# Fitting a minibinder to the helix and strand of an ACT domain

A leucine stands out from a helix of our target, an ACT domain-containing protein from Tetrasphaera, offering a greasy foothold beside an accessible β-strand. The minibinder facing it has 92 residues.

Target sequence: MAGASGVPGASGVSGTPGQARALVVPQAADDATVLEVRADDRLGLLHELGMTFARAGLSVRSAHIATYAGQTLDTFYLTEFGGRLLEPAKVAQVVAMVIDTCDGHPPA

Starting binder: SEEEIKKIIDRVKEIVKPELKKVLEENKGKSYDERAKIRNKFISEKIKELLGDLIKKGYISDKFIEVDKDGNDSPVRINEPFALQLFAALAN

Here is the predicted structure of the unmutated complex.
């Protein structure tokens, strides 16, 4: 499969939906943008998420790592380099990148 | 420095990974949620043990990783970027 175009259920797995969710939690912190990630766990996911944030030019100040109902439920406290809150365009970009990472798609 | 952080991560990874694999194999019959809790608790406690001297000397906060002990799902709170790198390398 070439690219990150999102192919629904075609790669030999019948009925498997893409279930990753990434949600900005508004006003949850004054000094960080808070991103909640829920996804099916897999080997190396947390490491790949760390790389995803680095590629997006972000620092992870802190995180909560948990599991709920067979999925990972992680909360990340993110800043841009230099400690600033994420700009809205950056938020949209990183949400898309995180979903691609969680679904196992290579980032662009 | 980044070089020292990488050396610490590599050393801790070499020590912990074989033990973690053994712990997870011993709990193979449990649910994914139970095994994930066991993994996360083991990793966090082992990291604190191995870095105990750095914590005692004040180089690392004693709260850089926290595990909730109150019988709930044992969520891990990671309070420093270095701790996330280390935890992620082990939770692989």
């Amino acid at each position: 499969m070439a690219g990150a175009s999102g192919v629904p259920g075609a790669s030999g797995v019948s009925g498997t939906p893409g279930q990753a969710r990434a949600l900005v939690v508004p006003q949850a912190a004054d000094d960080a943008t808070v991103l909640e990630v829920r996804a099916d766990d897999r080997l190396g996911l947390l490491h790949e998420l760390g790389m995803t944030f680095a590629r997006a030019g972000l620092s992870v100040r802190s995180a909560h790592i948990a599991t709920y109902a067979g999925q990972t439920l992680d909360t990340f406290y993110l800043t841009e380099f230099g400690g600033r809150l994420l700009e809205p365009a950056k938020v949209a970009q990183v949400v898309a990148m995180v979903i691609d990472t969680c679904d196992g798609h290579p980032p662009a | 420095s980044e070089e020292e952080i990488k050396k610490i991560i590599d050393r801790v990874k070499e020590i912990v990974k074989p033990e973690l694999k053994k712990v997870l194999e011993e709990n193979k019959g449990k649910s994914y949620d139970e095994r994930a809790k066991i993994r996360n608790k083991f990793i966090s406690e082992k990291i604190k043990e191995l870095l105990g001297d750095l914590i005692k000397k004040g180089y690392i906060s004693d709260k850089f990783i926290e595990v909730d002990k109150d019988g709930n799902d044992s969520p891990v709170r990671i309070n420093e970027p270095f701790a996330l790198q280390l935890f992620a390398a082990l939770a692989n």

That leucine is the target's Leu46, and the binder initially rests Leu84, Phe87 and Ala88 against it. The binder's Val76 and Ile78 pair backbones with Ile65 and Ala63 of the target strand, while its Asp33 reaches the loop beyond.

All structures and binding effects here are computed, and none has been measured. Each design adds two mutations to the reference, the best design so far, so an outcome always belongs to the pair.

## D73F + V76I

D73F + V76I is expected to reduce affinity sharply. The binder's Asp73 has no steady target contact, whereas its Val76 shares backbone hydrogen bonds with the target's Ile65. Extra bulk at either position might disturb that pairing, but the variant has no reliable pose to inspect.

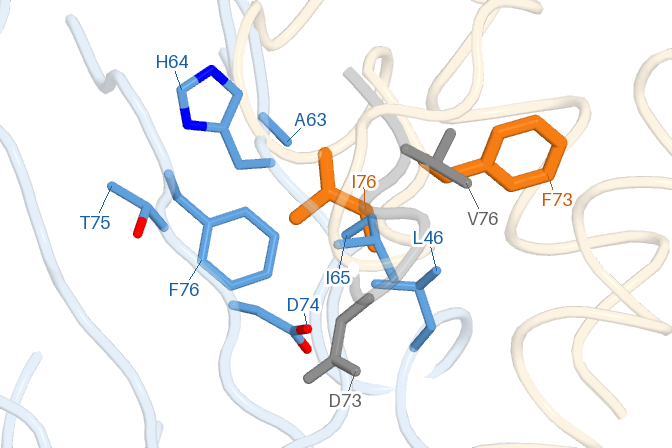
V76I and D73F on the reference pose near target His64, Ile65 and Phe76, with old side chains gray, new ones orange and target residues blue. Each close-up shows one of several predicted models, with close polar atoms joined by dashes; the description keeps to bonds found in a majority of the models.

## D33E + F87M

With D33E + F87M, the modelled interface deteriorates badly. The binder's Asp33 hydrogen-bonds to the backbone of target Ala69 and Gly70, and its Phe87 covers target Leu46. A longer acid and a flexible methionine may suit these spots poorly, though the complex cannot be placed with confidence.

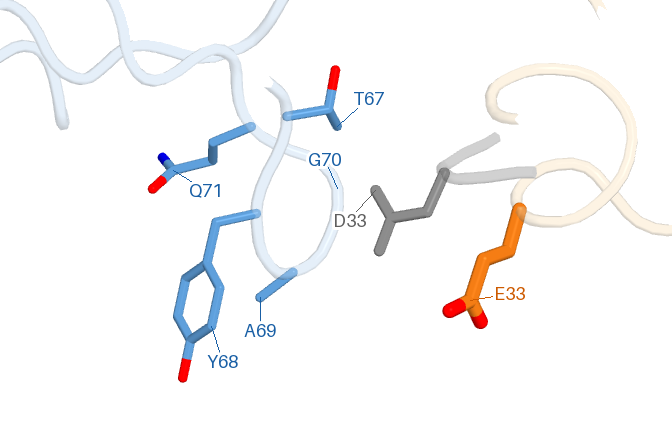
D33E on the reference pose, beside target Tyr68, Ala69 and Gly70.

## D33H + A88S

D33H + A88S is expected to hurt. Histidine removes the carboxylate facing the target loop, and serine puts a hydroxyl where the binder's Ala88 touches target Leu46 and His47. Either could be costly, but the new pose is uncertain. The starting binder remains the reference.

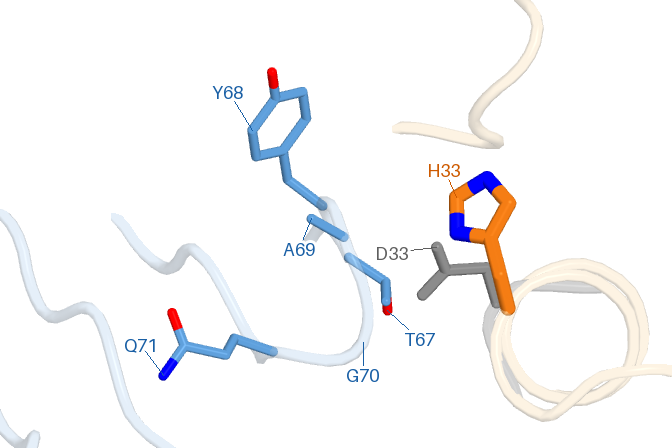
D33H on the reference pose, beside target Ala69 and Gly70.

## E80S + A91Q

The modelled interface improves with E80S + A91Q. The binder's Glu80 only grazes target Arg61, and serine brushes both Val60 and Arg61. Binder Ala91 has no steady contact, while the longer glutamine just reaches target Leu43, Gly44 and Leu46. Such light touches do not clearly explain the gain. This design becomes the reference.

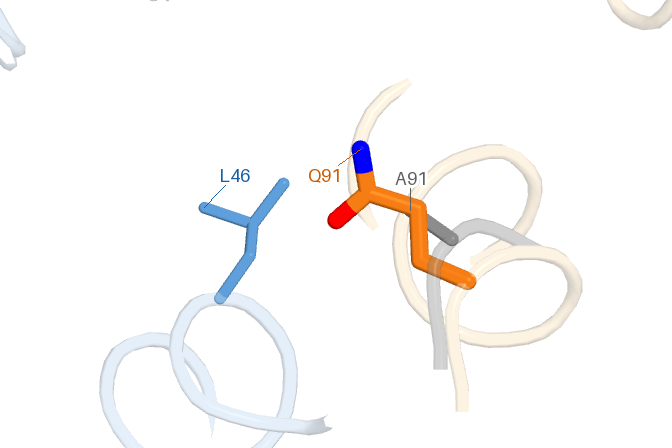
A91Q next to target Leu46.

## S74A + L84F

S74A + L84F is expected to enhance affinity. The binder's Leu84 contacts target Leu46 and Val60; phenylalanine keeps both and adds Gly50 and Phe76. Glycine has no side chain, so it plausibly leaves a hollow in the target helix that a flat ring can fill.

Binder position 74 makes no steady contact either way. Elsewhere, the binder's Pro81 settles against target Arg61 and its Gln91 forms a backbone hydrogen bond with Gly44, although its Ala88 loses touch with His47. Both mutations are kept.

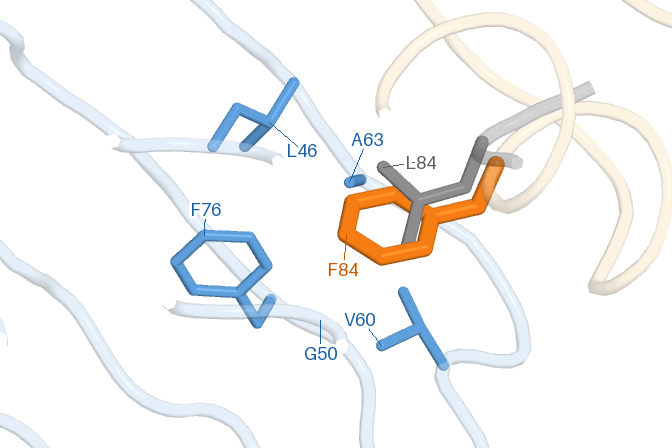
L84F among target Leu46, Gly50, Val60 and Phe76.

## N72K + P75A

N72K + P75A is expected to help. The binder's Pro75 merely skims target His64, Ile65 and Ala66, whereas alanine sits firmly on Ala66. Next door, binder Ala74 gains a backbone hydrogen bond with target Thr67. Proline restricts the backbone, so removing it may let the strands pair further.

Neither residue at binder position 72 contacts the target steadily, and binder Ile78 loses its packing on target Ala63. This is the new reference.

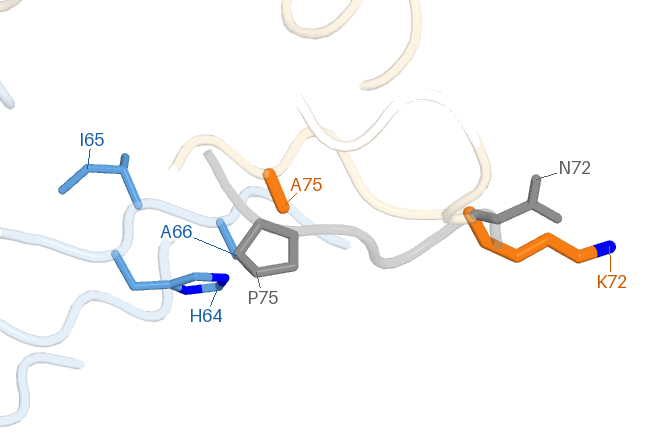
P75A and N72K, with target His64, Ile65 and Ala66.

## D33N + A74S

The modelled interface deteriorates with D33N + A74S. The binder's Asp33 lies against target Tyr68 and hydrogen-bonds to the Ala69 and Gly70 backbone; asparagine makes only glancing contact with this loop. Binder Ser74 keeps its backbone bond to target Thr67. The contacts therefore point toward the lost carboxylate, a stronger hydrogen-bond acceptor than a neutral amide.

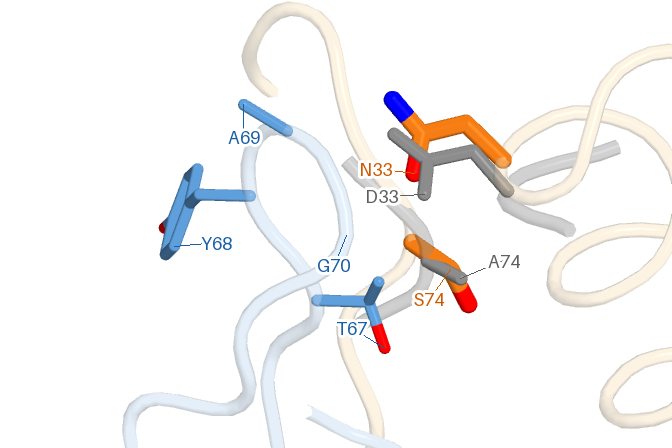
D33N and A74S beside target Thr67, Tyr68, Ala69 and Gly70.

## Y32Q + S80W

Y32Q + S80W is expected to reduce affinity. The binder's Tyr32 lies across target Asp41, Arg42 and Thr67, hydrogen-bonding to Asp41 and the Arg42 backbone. Glutamine, lacking that broad ring, scarcely reaches Asp41 and Gly70. Tryptophan also gives up binder Ser80's backbone bond to target Arg61.

Along the strand, binder Asp73 takes over contacts with target Ala66 and Thr67 from Ala75 and Ala74. A salt bridge from binder Arg39 to target Asp41 apparently cannot offset the losses.

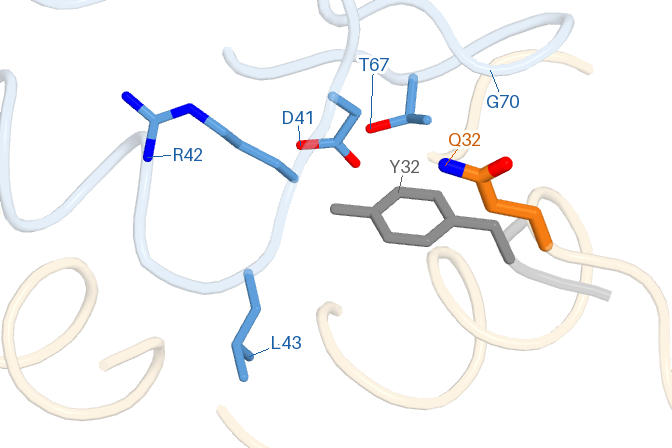
Y32Q near target Asp41, Arg42 and Thr67.

## P81K + F87K

P81K + F87K is expected to hurt severely. One lysine replaces the binder proline touching the target's positive Arg61, and the other replaces a ring covering target Leu46. Charge repulsion and lost nonpolar packing are plausible causes, but no dependable pose emerges.

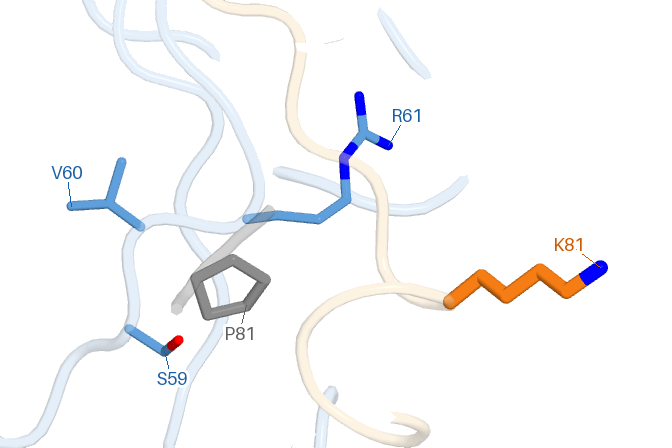
P81K on the reference pose, near target Val60 and Arg61.

## A74K + A88L

A74K + A88L makes the modelled interface deteriorate greatly. Binder Lys74 retains the backbone bond to target Thr67, and Leu88 extends alanine's contact with target Leu46 to His47 and Gly50. The binder's Phe84 also picks up target Ala63.

However, binder Asp33 leaves target Tyr68, and binder Gln91 loses its bond to Gly44. A subtle shift in fit may be responsible, though these changes hardly account for so large a drop.

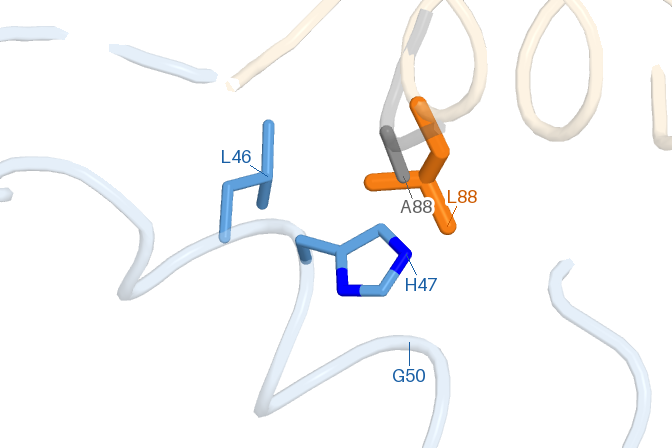
A88L against target Leu46, His47 and Gly50.

## D73E + F84Q

A steep fall in affinity is expected from D73E + F84Q. Glutamate lengthens the binder's Asp73, which rests on target Tyr68. Glutamine puts a polar amide where binder Phe84 meets target Leu46, Gly50, Val60 and Phe76, a patch with little to satisfy it. That mismatch is an inference, since the pose is unresolved.

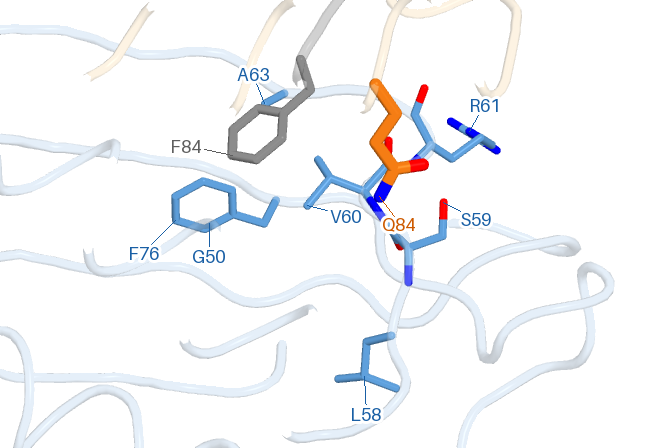
F84Q on the reference pose, near target Gly50, Val60 and Phe76.

## Y32H + A88H

Y32H + A88H leaves the modelled interface about as good as before. Binder His32 keeps tyrosine's hydrogen bond and packing with target Asp41 but loses Arg42 and Thr67. Binder His88 adds packing on target His47 and Gly50 and hydrogen-bonds to His47, while binder Phe84 reaches target Phe53.

Gains and losses may cancel, and position 88 evidently has room for more than alanine. The reference is unchanged.

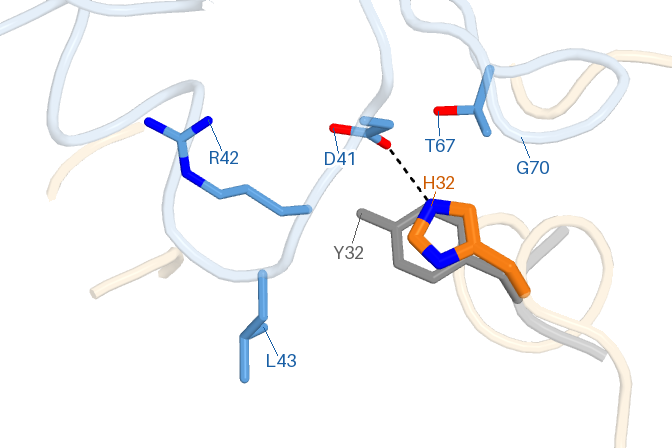
Y32H near target Asp41, Arg42 and Thr67.

## D33T + F84L

The modelled interface deteriorates markedly under D33T + F84L. Binder Thr33 still bonds to the target's Ala69 backbone but loses Gly70 and Tyr68. Binder Leu84 holds target Leu46 and Val60 while giving up Gly50 and Phe76.

The binder's Ser80 and Gln91 also lose contacts, with target Arg61 and Leu46 respectively. New packing by binder Tyr32 on target Gly70 and Ala88 on His47 seems too little to make up for two loosened anchors.

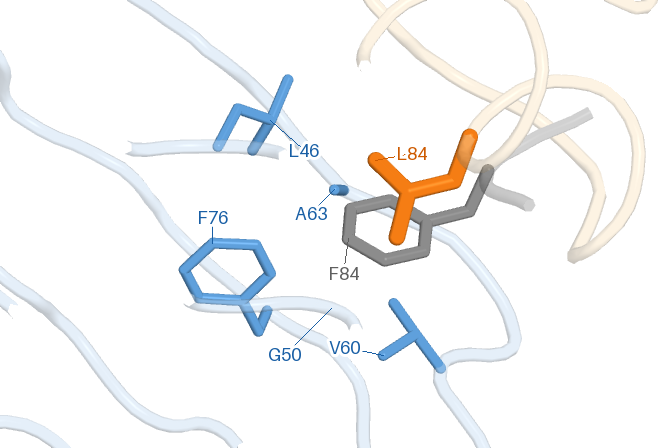
F84L among target Leu46, Gly50, Val60 and Phe76.

## Y32F + Q91E

Y32F + Q91E is expected to leave affinity roughly unchanged. Binder Phe32 preserves the packing on target Asp41, Arg42 and Thr67 but has no hydroxyl for hydrogen bonding.

Where the binder's Gln91 bonds to target Gly44 and touches Leu46, glutamate packs on both and hydrogen-bonds to the backbone from Gly44 through His47. The exposed amides at the start of a helix suit a carboxylate, but this one also sits near the target's negative Asp41. These effects may balance, and neither mutation is kept.

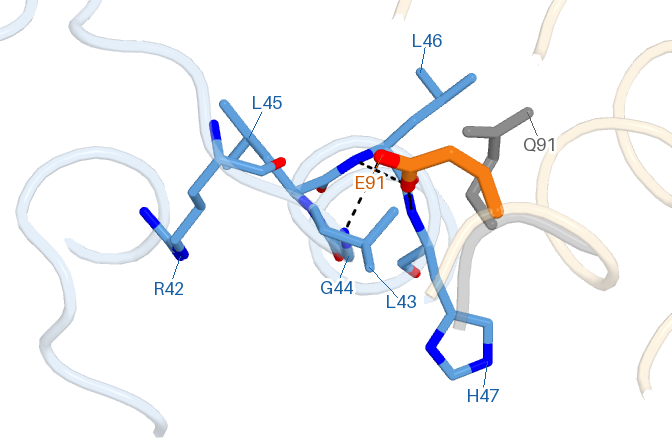
Q91E beside target Gly44, Leu45, Leu46 and His47.

## V76I + F84N

V76I + F84N is expected to hurt a great deal. Isoleucine again enlarges the binder valine paired with target Ile65, while a short, polar asparagine replaces the ring in the target's nonpolar patch. Without a trustworthy pose, their contributions cannot be separated.

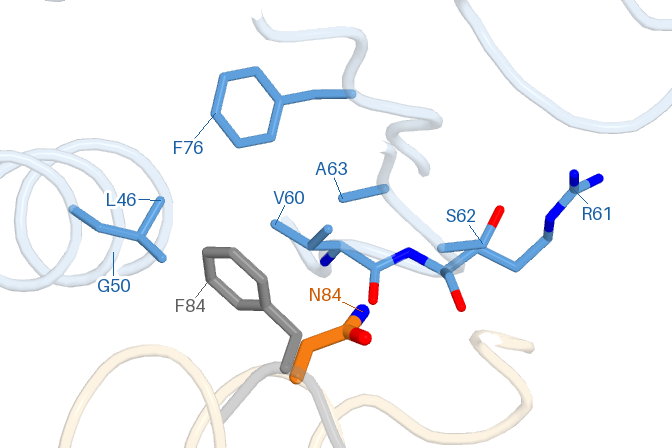
F84N on the reference pose, near target Leu46, Gly50, Val60 and Phe76.

## I78W + F87W

With I78W + F87W, expected affinity drops sharply. The binder's Ile78 pairs with the backbone of target Ala63, and its Phe87 touches target Leu46. Two indole rings might crowd the space between helix and strand, although the binding arrangement is too uncertain to tell.

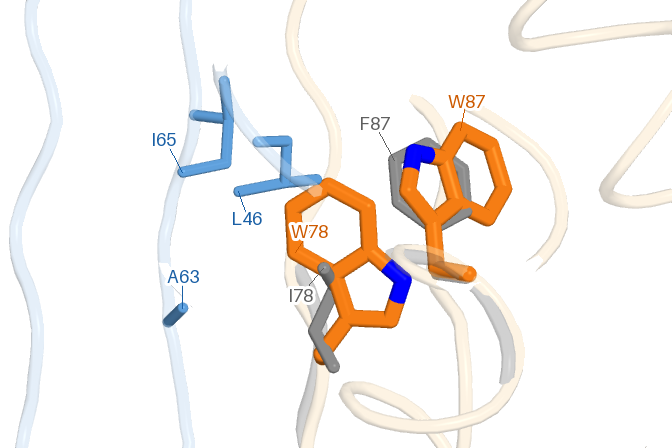
I78W and F87W with target Leu46, Ala63 and Ile65.

## A74L + F84M

A74L + F84M is expected to reduce affinity substantially. Leucine adds bulk where the binder pairs with target Thr67. Methionine keeps binder position 84 nonpolar but lacks the flat face that spans target Leu46 to Phe76. Shape may matter as well as greasiness, though there is no convincing pose to confirm it.

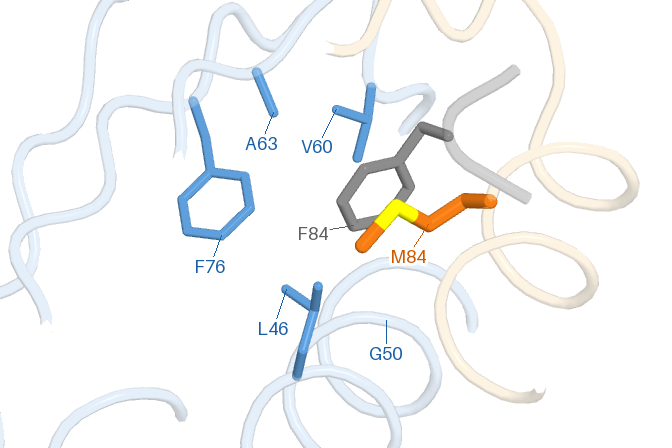
F84M near target Leu46, Gly50, Val60 and Phe76.

## K69N + D73A

K69N + D73A is expected to enhance affinity. Binder position 69 has no steady contact before or after. Alanine at binder position 73 only brushes target Thr67 and Tyr68, and binder Lys72 takes Asp73's place against Tyr68. The smaller residue may let the loop settle, bringing lysine's long carbon chain to the ring.

The binder's Leu24 also gains packing on target Leu43, while its Ser80 loses the backbone bond to Arg61. Both mutations are carried forward.

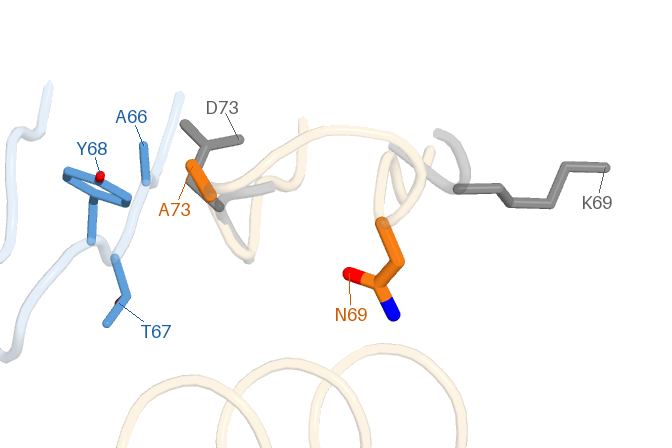
D73A and K69N near target Ala66, Thr67 and Tyr68.

## What this target wants

The best design carries K69N + N72K + D73A + S74A + P75A + E80S + L84F + A91Q. Its interface is confidently modelled, and it is predicted to bind far better than the starting binder.

Final binder: SEEEIKKIIDRVKEIVKPELKKVLEENKGKSYDERAKIRNKFISEKIKELLGDLIKKGYISDKFIEVDNDGKAAAVRINSPFAFQLFAALQN

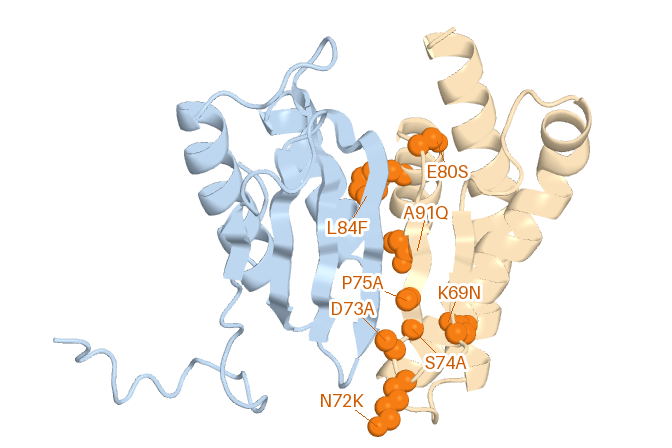
The final complex, with the target pale blue, the binder pale orange and side chains that differ from the start as orange spheres.

Although no mutation is tested alone, the predictions favor phenylalanine at binder position 84, spanning the target's Leu46, Gly50, Val60 and Phe76. Designs swapping it for a polar or aliphatic residue all fare much worse. Binder Phe87 completes the cover over Leu46, and no design replacing it holds up.

Along the target strand, the predictions favor backbone pairing from binder Ala74, Val76 and Ile78 to Thr67, Ile65 and Ala63, with alanine at binder positions 73 and 75. Extra bulk at 73, 74, 76 or 78 appears only in poorer designs.

At the target's loops, they favor binder Asp33 against the Ala69 and Gly70 backbone, and an aromatic ring at binder position 32 over Asp41. Glutamine or glutamate at binder position 91 suits the start of the target helix. The changes to avoid are replacing Asp33, even with a close relative, and putting polar or charged groups in place of the two phenylalanines over Leu46.